Mutating a minibinder against a LigA domain protein

The target was an extradiol ring-cleavage dioxygenase LigAB LigA subunit domain-containing protein from Alphaproteobacteria, and the sequence used may represent a single domain.

Target sequence: MTDYWLNKLIFELQGPDGKDQWSNDRANVIARYPLLPEVKEALLQDDIGTLLPLMNPYLMRFFLLLLGHDDQQSIALLEKFQTDNDRERLNG

Starting minibinder, 87 residues: SNNEMMELLKEYEEKGYSIEEAAEEVADFLIKRVGASEVRIKIIDNGNAALLFYKDKNGVSVVAYFTRERLFEFLAFIKALELEEAQ

Co-folded model of the target and the binder:
């Protein structure tokens, strides 16, 4: 199941100062939310494999932009992530 | 909170919410909160997934793919967010 506090953190970072706050003081942003310890560690380490399954699909592209990927890189990463998880369900 | 999301998901299942209803509510959120326009919904995979097509606030065309499970989780997130903001 996706995680409410993680999704709320990422959703609120879409505001005008969010990228700068994340770049300048990520630990301070993380501290504002009652995140599980495993989620906090994943955010500090850019562990996208742990984080993406906990995010709604609407926020995934924005989050990859925060990590410094451009739109093309974000689309490719998301396609790889989704294909790896859904390959067994598709009889192709 | 995660507890509010879980309660909402249980309620949607008990009330028999359809994927069409969930997609419509998500689309309304995109219009009202995110500034999307020209939103269209296509139910695919025999009712197991939805595509939401929209223009973002800058006029860029976007396609969002949701499995049924992720769509309802996003709806539950939206509603939990609104409940907490109303306090």
């Amino acid at each position: 199941m996706t995680d409410y506090w993680l999704n709320k953190l990422i959703f609120e970072l879409q505001g005008p100062d969010g990228k700068d706050q994340w770049s300048n003081d990520r630990a301070n942003v993380i501290a504002r939310y009652p995140l599980l310890p495993e989620v906090k560690e994943a955010l500090l380490q850019d562990d996208i494999g742990t984080l993406l399954p906990l995010m709604n699909p609407y926020l995934m592209r924005f989050f990859l932009l925060l990590l410094g990927h451009d739109d093309q890189q974000s689309i490719a990463l998301l396609e790889k992530f989704q294909t790896d998880n859904d390959r067994e369900r598709l009889n192709g | 909170s995660n507890n509010e999301m879980m309660e909402l998901l249980k309620e949607y299942e008990e009330k028999g919410y359809s994927i069409e209803e969930a997609a419509e509510e998500v689309a309304d959120f995109l219009i009202k909160r995110v500034g999307a326009s020209e939103v269209r919904i296509k139910i695919i995979d025999n009712g197991n997934a939805a595509l939401l097509f929209y223009k973002d606030k800058n006029g860029v065309s976007v396609v969002a793919y949701f499995t049924r499970e992720r769509l309802f989780e996003f709806l539950a997130f939206i509603k939990a967010l609104e409940l907490e903001e109303a306090q």

The site comprised the target's N-terminal loop (M1, T2, D3), the helix after it (Y4, N7, K8, F11), and a patch around target N56, P57 and Y58. Binder helix 3 ran across these regions, presenting R70, E73, F74, F77, A80, L81 and E84. Binder helix 1 lay beside the target's N-terminus, helix 2 met target F11 and Y58, and strand 3 reached target P57.

All structures were computed, and the effect of each change on binding was calculated rather than measured. Each candidate was made by mutating the current lead, which at first was the starting design. Below, residues belong to the binder unless identified as the target's.

1. L30->N in helix 2 was combined with E73->L in helix 3, and predicted affinity fell. E73 had rested against target M1 and hydrogen-bonded to the backbone and side chain of target T2. Leucine has no polar side-chain atoms and only grazed T2, while N30 still lay against target Y58. The missing hydrogen bonds were a plausible cause, although placing an amide beside the aromatic ring may also have contributed.

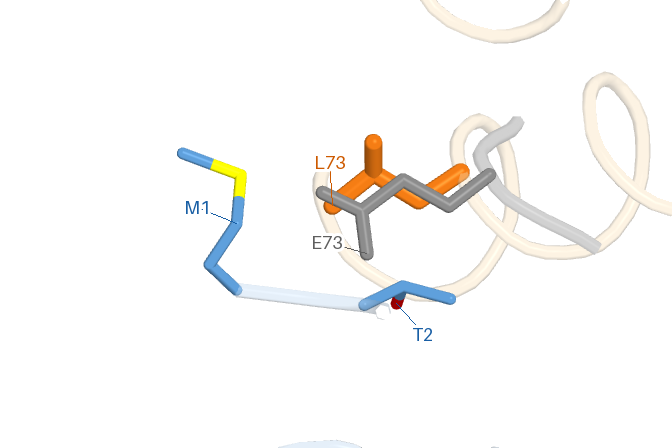
E73->L is shown with the old side chain in gray, the new one in orange, and target M1 and T2 in blue. Dashes in these pictures mark polar contacts in a single prediction; the description keeps to bonds found in a majority of the models.

2. F77->Q, in the middle of helix 3, was predicted to bind far worse. The phenyl ring had nestled among target Y4, N7 and K8. The candidate could not be placed reliably on the target, so its new contacts were unknown. A flexible, polar glutamine was probably a poor substitute for a broad aromatic surface.

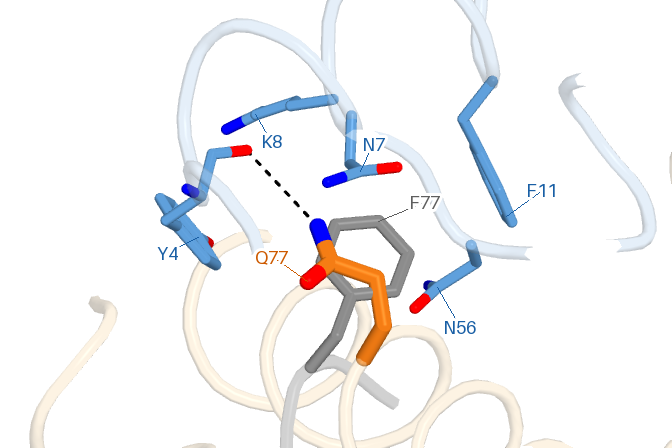
F77->Q is shown with target Y4, N7, K8, F11 and N56.

3. The calculation disfavored V62->Q in strand 3 together with E73->A. Q62 gained a hydrogen bond to target R61, which valine had only brushed. A73 touched target T2 but could not hydrogen-bond to it as glutamate had. The new bond may have been too little compensation, but the two effects were not separated.

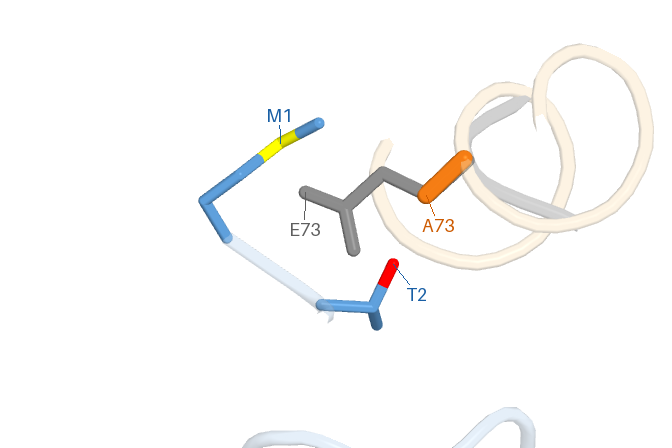
E73->A is shown beside target M1 and T2.

4. Y65->H in strand 3 was predicted to be neutral and was not kept. Tyrosine had made marginal contact with target P57, whereas histidine lay against target R89 and L90, near the C-terminus. These contacts outside the main site apparently brought no net benefit.

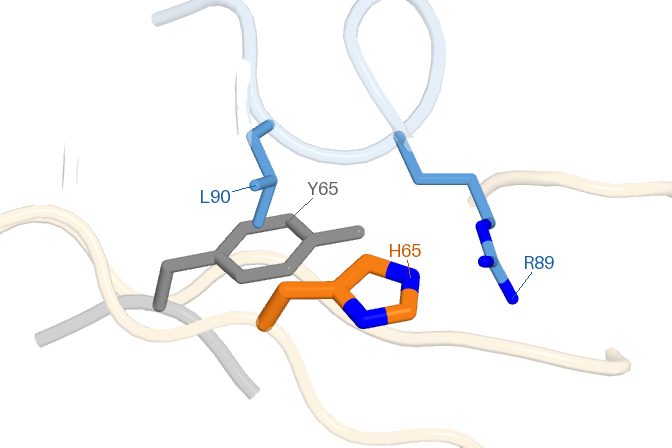
Y65->H is shown with target R89 and L90.

5. With S1->L, at the binder's N-terminus, predicted affinity fell sharply. Serine had scarcely reached target Y4 and W5, and leucine settled against both. Meanwhile, N2 and E84 lost their packing against target Y4. The larger residue may have disturbed its neighbors, though the contacts did not readily explain so large a drop.

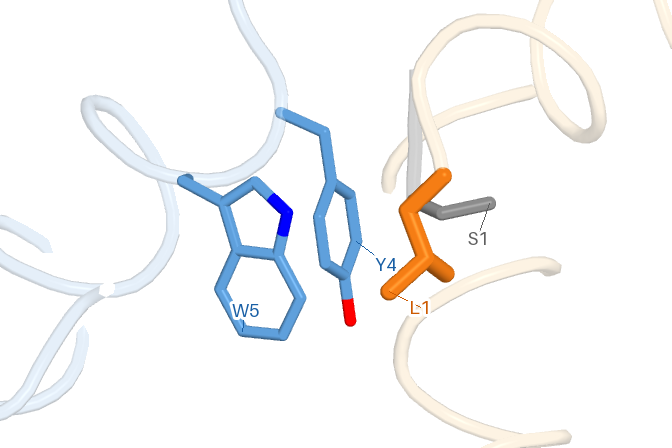
S1->L is shown next to target Y4 and W5.

6. A80->V and E84->L, toward the end of helix 3, left predicted affinity about the same, and neither was carried forward. Both positions still touched target Y4, but leucine gave up glutamate's hydrogen bond to that tyrosine and its salt bridge with target K8. Either those polar interactions contributed little overall, or the added nonpolar surface offset their loss.

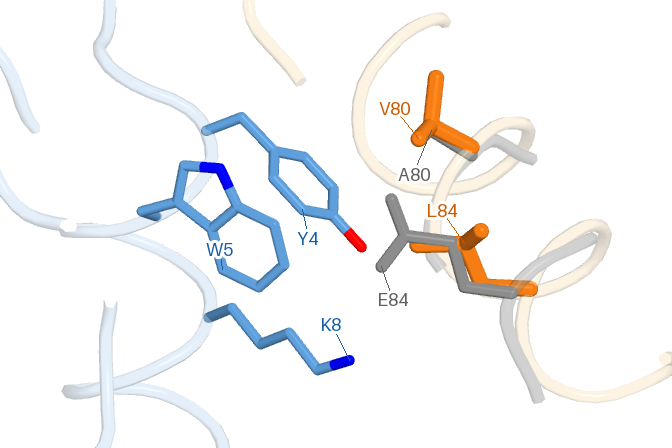
E84->L and A80->V are shown with target Y4, W5 and K8.

7. F74->Y in helix 3 was predicted to be strongly deleterious. Phenylalanine had contacted target N56 and Y58, and tyrosine retained only the former. E73 also lost its hydrogen bond to the side chain of target T2. Since the only addition was a hydroxyl, this spot probably lacked the room or the polar partner to accommodate one.

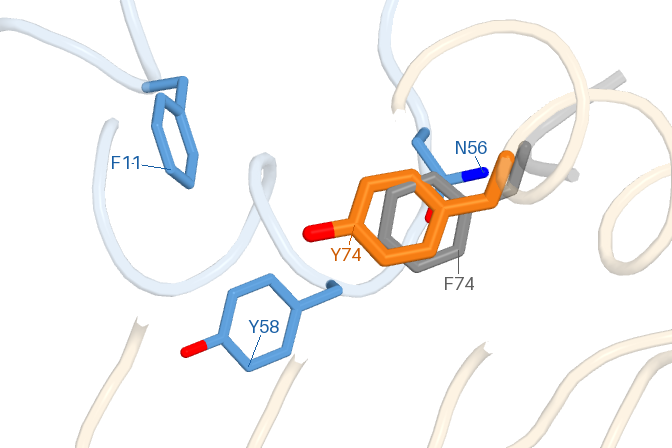
F74->Y is shown with target F11, N56 and Y58.

8. The helix 3 pair F74->L and L81->F was predicted to destabilize the complex. L74 stayed against target N56 and Y58, and F81 added target Y4 and N7 to leucine's contacts with target K8 and F11. However, R33 lost contact with target F11, and R70 with target T2 and the backbone of target P53. Wider contact at one position thus did not ensure a better prediction.

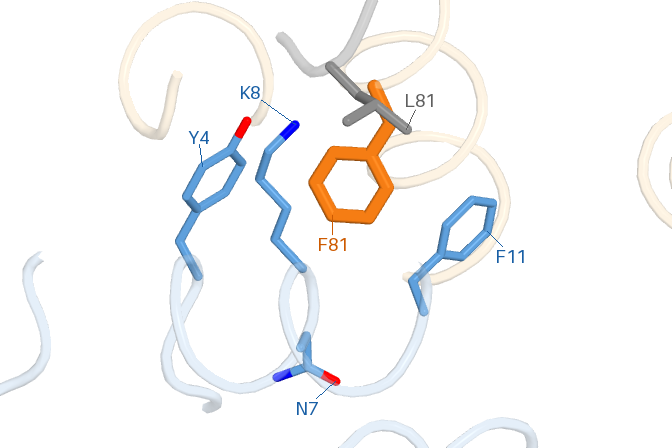
L81->F is shown among target Y4, N7, K8 and F11.

9. R33->M in helix 2, paired with E73->V, was heavily disfavored by the calculation. Arginine had leaned on target F11, and glutamate had held the target's N-terminal loop. No dependable model of the new complex emerged. Valine could not have supplied glutamate's hydrogen bonds, but each mutation's share of the loss remained unknown.

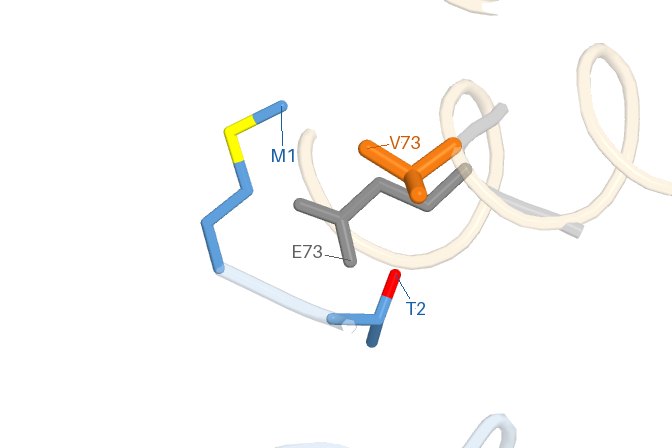
E73->V is shown with target M1 and T2.

10. R33->W alone was predicted to bind worse. Tryptophan met target F11 just as arginine had, so the contacts offered no explanation. Setting an aromatic ring beside another aromatic ring was evidently not enough to improve this position.

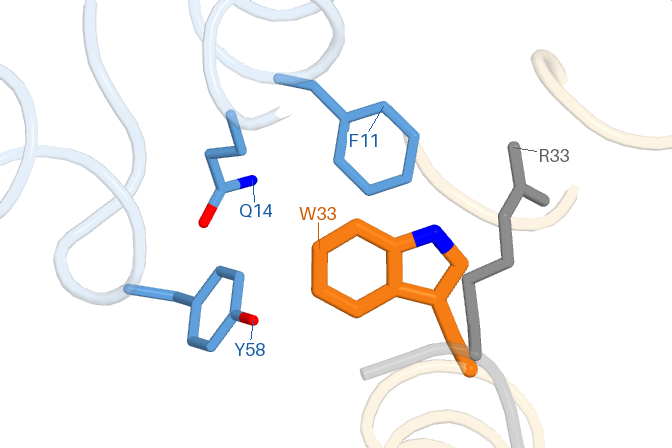
R33->W is shown near target F11, Q14 and Y58.

11. Predicted affinity dropped steeply for F66->Y in strand 3 with F77->G. F66 had covered target P57, and F77 had met target Y4, N7 and K8. The new arrangement was too uncertain to interpret. Glycine removes the whole side chain and tends to weaken helices, which, together with candidate 2, made position 77 the likelier source of the loss.

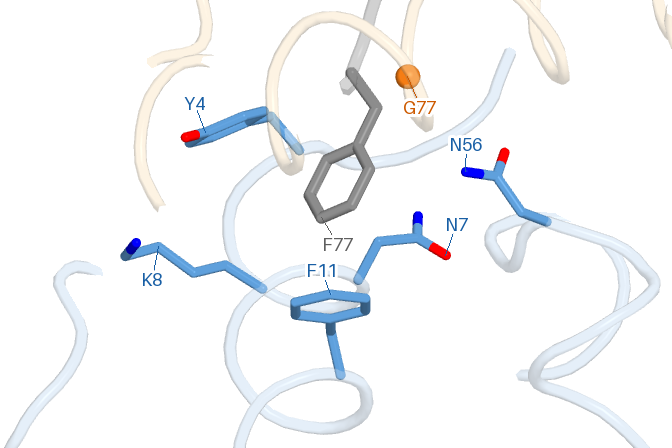
F77->G is shown with target Y4, N7, K8, F11 and N56.

12. F66->Y, this time with E73->L, was predicted to be deleterious. Y66 preserved the contact with target P57. L73 only skimmed target M1, T2 and N56, without glutamate's hydrogen bonds, and R70 came away from target T2 and P57. The resemblance to candidate 1 pointed to position 73, without showing that Y66 was harmless.

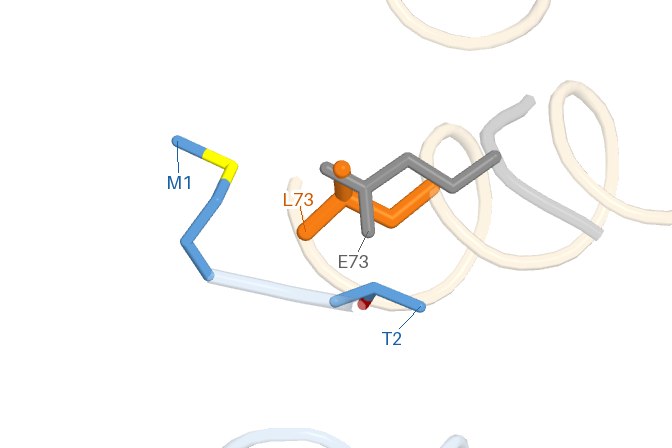
E73->L is shown beside target M1 and T2.

13. E73->L with L81->Y was predicted to bind worse. Y81 kept the contacts with target K8 and F11 and reached target E12, forming a hydrogen bond. L73 stayed against target M1 but made no bonds to target T2. As in candidate 3, a hydrogen bond gained elsewhere did not appear to make up for those lost at the target's N-terminus.

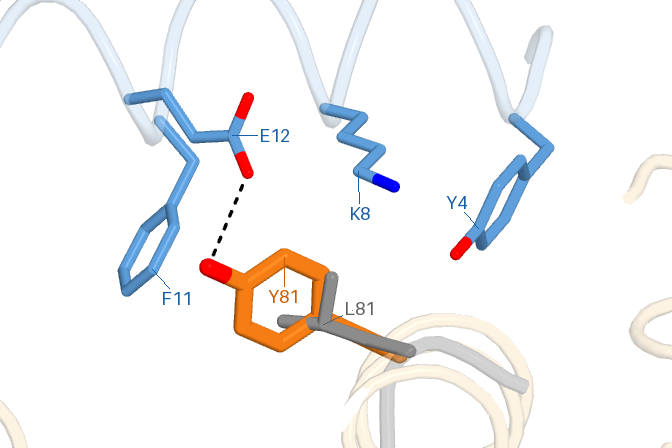
L81->Y is shown with target Y4, K8, F11 and E12.

14. With E73->D, predicted affinity rose, and this candidate became the current lead. Aspartate preserved the contact with target M1 and the hydrogen bonds to target T2, and it also packed against that threonine. N2 and M5 gained contact with target M1, while N2 lost its packing against target Y4 and R70 against target T2. Shortening the side chain by one methylene probably allowed a closer fit while retaining the carboxylate.

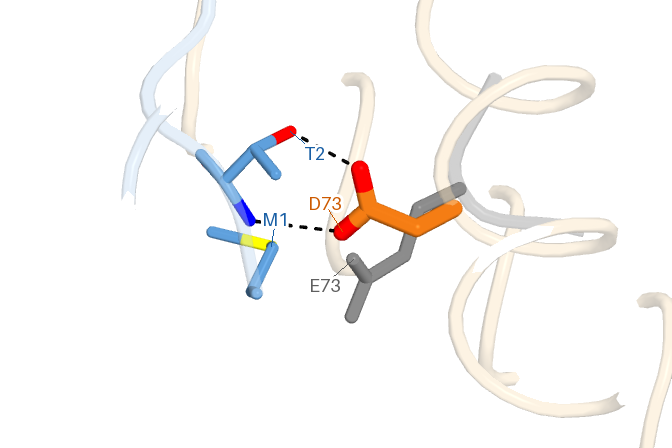
E73->D is shown with target M1 and T2.

15. R70->Q and F77->W, both in helix 3, were predicted to stabilize the complex and joined D73 in the current lead. Q70 touched target P57 as arginine had. W77 kept the contacts with target Y4, N7 and K8 and extended to target F11, which L81 no longer touched. It also hydrogen-bonded to the backbone of target Y4, something an indole NH can do and a phenyl ring cannot. Tryptophan offered a plausible explanation, but neither mutation was tested alone.

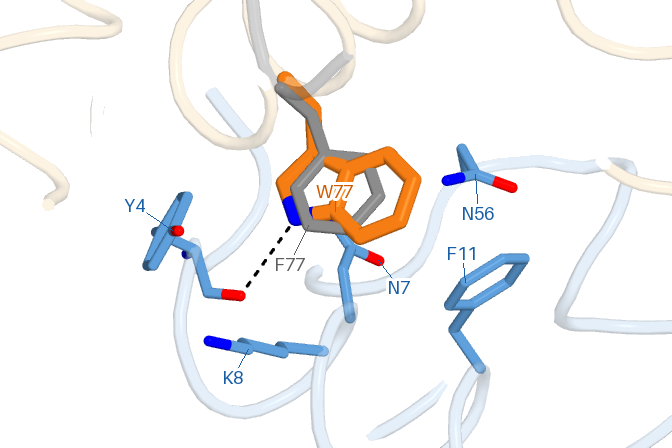
F77->W is shown among target Y4, N7, K8, F11 and N56.

16. M5->I in helix 1, with F74->L, was disfavored by the calculation relative to the new lead. I5 retained methionine's contacts with target M1 and Y4, whereas L74 kept target N56 and lost target Y58. Leucine had reached that tyrosine in candidate 8, which was also disfavored, so the shape of the side chain may have mattered more than contact alone. In both cases a second mutation clouded the comparison.

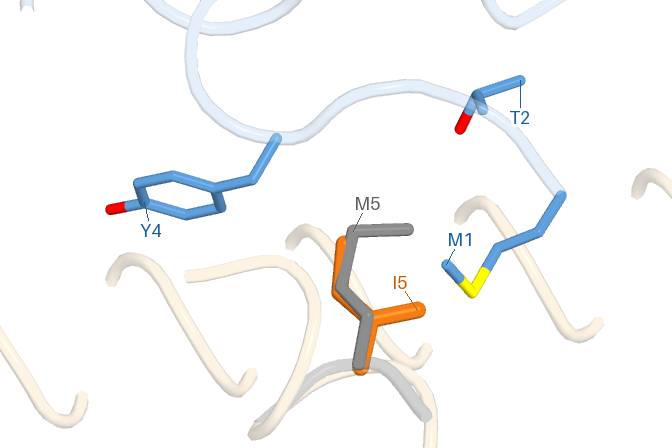
M5->I is shown with target M1, T2 and Y4.

17. R33->Y with F74->I was predicted to bind much worse. Y33 remained on target F11, I74 added target P57 to the existing contacts with target N56 and Y58, and F29 also reached target Y58. These contacts did not account for the decline. Beta-branched isoleucine may have suited the helix or the site poorly, and candidate 10 suggested that an aromatic residue at position 33 could carry its own cost.

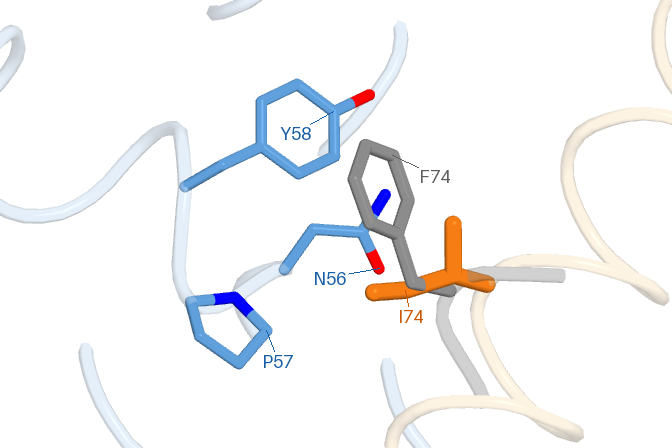
F74->I is shown beside target N56, P57 and Y58.

18. V34->A, in the loop after helix 2, and A64->V in strand 3 were predicted to be beneficial together, and both were kept. The smaller A34 still touched target Y58. V64 reached target P57, where alanine had made no consistent contact. In addition, D56 formed a salt bridge with target R61, and V62 packed against the same arginine. Shifting bulk from loop to strand may have let the sheet settle closer, though neither mutation could be credited separately.

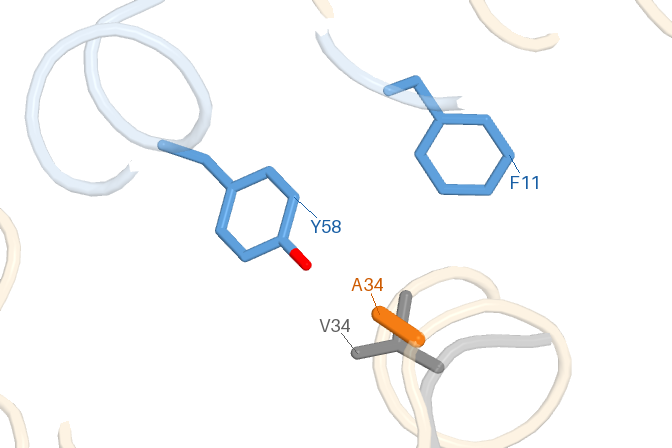
V34->A is shown with target F11 and Y58.

Candidate 18 was the best design overall. It carried V34->A, A64->V, R70->Q, E73->D and F77->W, had a confidently modelled interface, and was predicted to bind far better than the starting design.

Final sequence: SNNEMMELLKEYEEKGYSIEEAAEEVADFLIKRAGASEVRIKIIDNGNAALLFYKDKNGVSVVVYFTREQLFDFLAWIKALELEEAQ

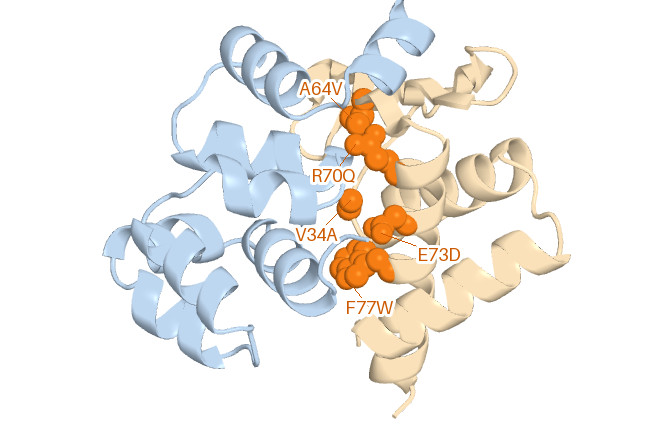
The whole final complex is shown with the target in pale blue, the binder in pale orange, and the side chains that differ from the start as orange spheres.

The predictions favored an interface centered on binder helix 3. At position 73 they preferred a short carboxylate that hydrogen-bonded to target T2. At position 74 they preferred phenylalanine against target N56 and Y58. At position 77 they called for a large aromatic side chain against target Y4, N7 and K8, with the best result coming from tryptophan, which also reached target F11 and was introduced alongside Q70. Around this core, helix 1 covered target M1 and Y4, and the favored pairing of a small residue at 34 with valine at 64 accompanied fuller contact between the sheet and target P57 and R61.

The calculations argued against tyrosine at 74, glutamine at 77, leucine at 1 and tryptophan at 33, each tested alone. They also disfavored every combination containing a nonpolar residue at 73, an aliphatic residue at 74 or glycine at 77, while positions 65, 80 and 84 tolerated the mutations tried. For predicted affinity, new contacts at the edge of the site were generally a poor trade for the carboxylate and aromatic rings at its center.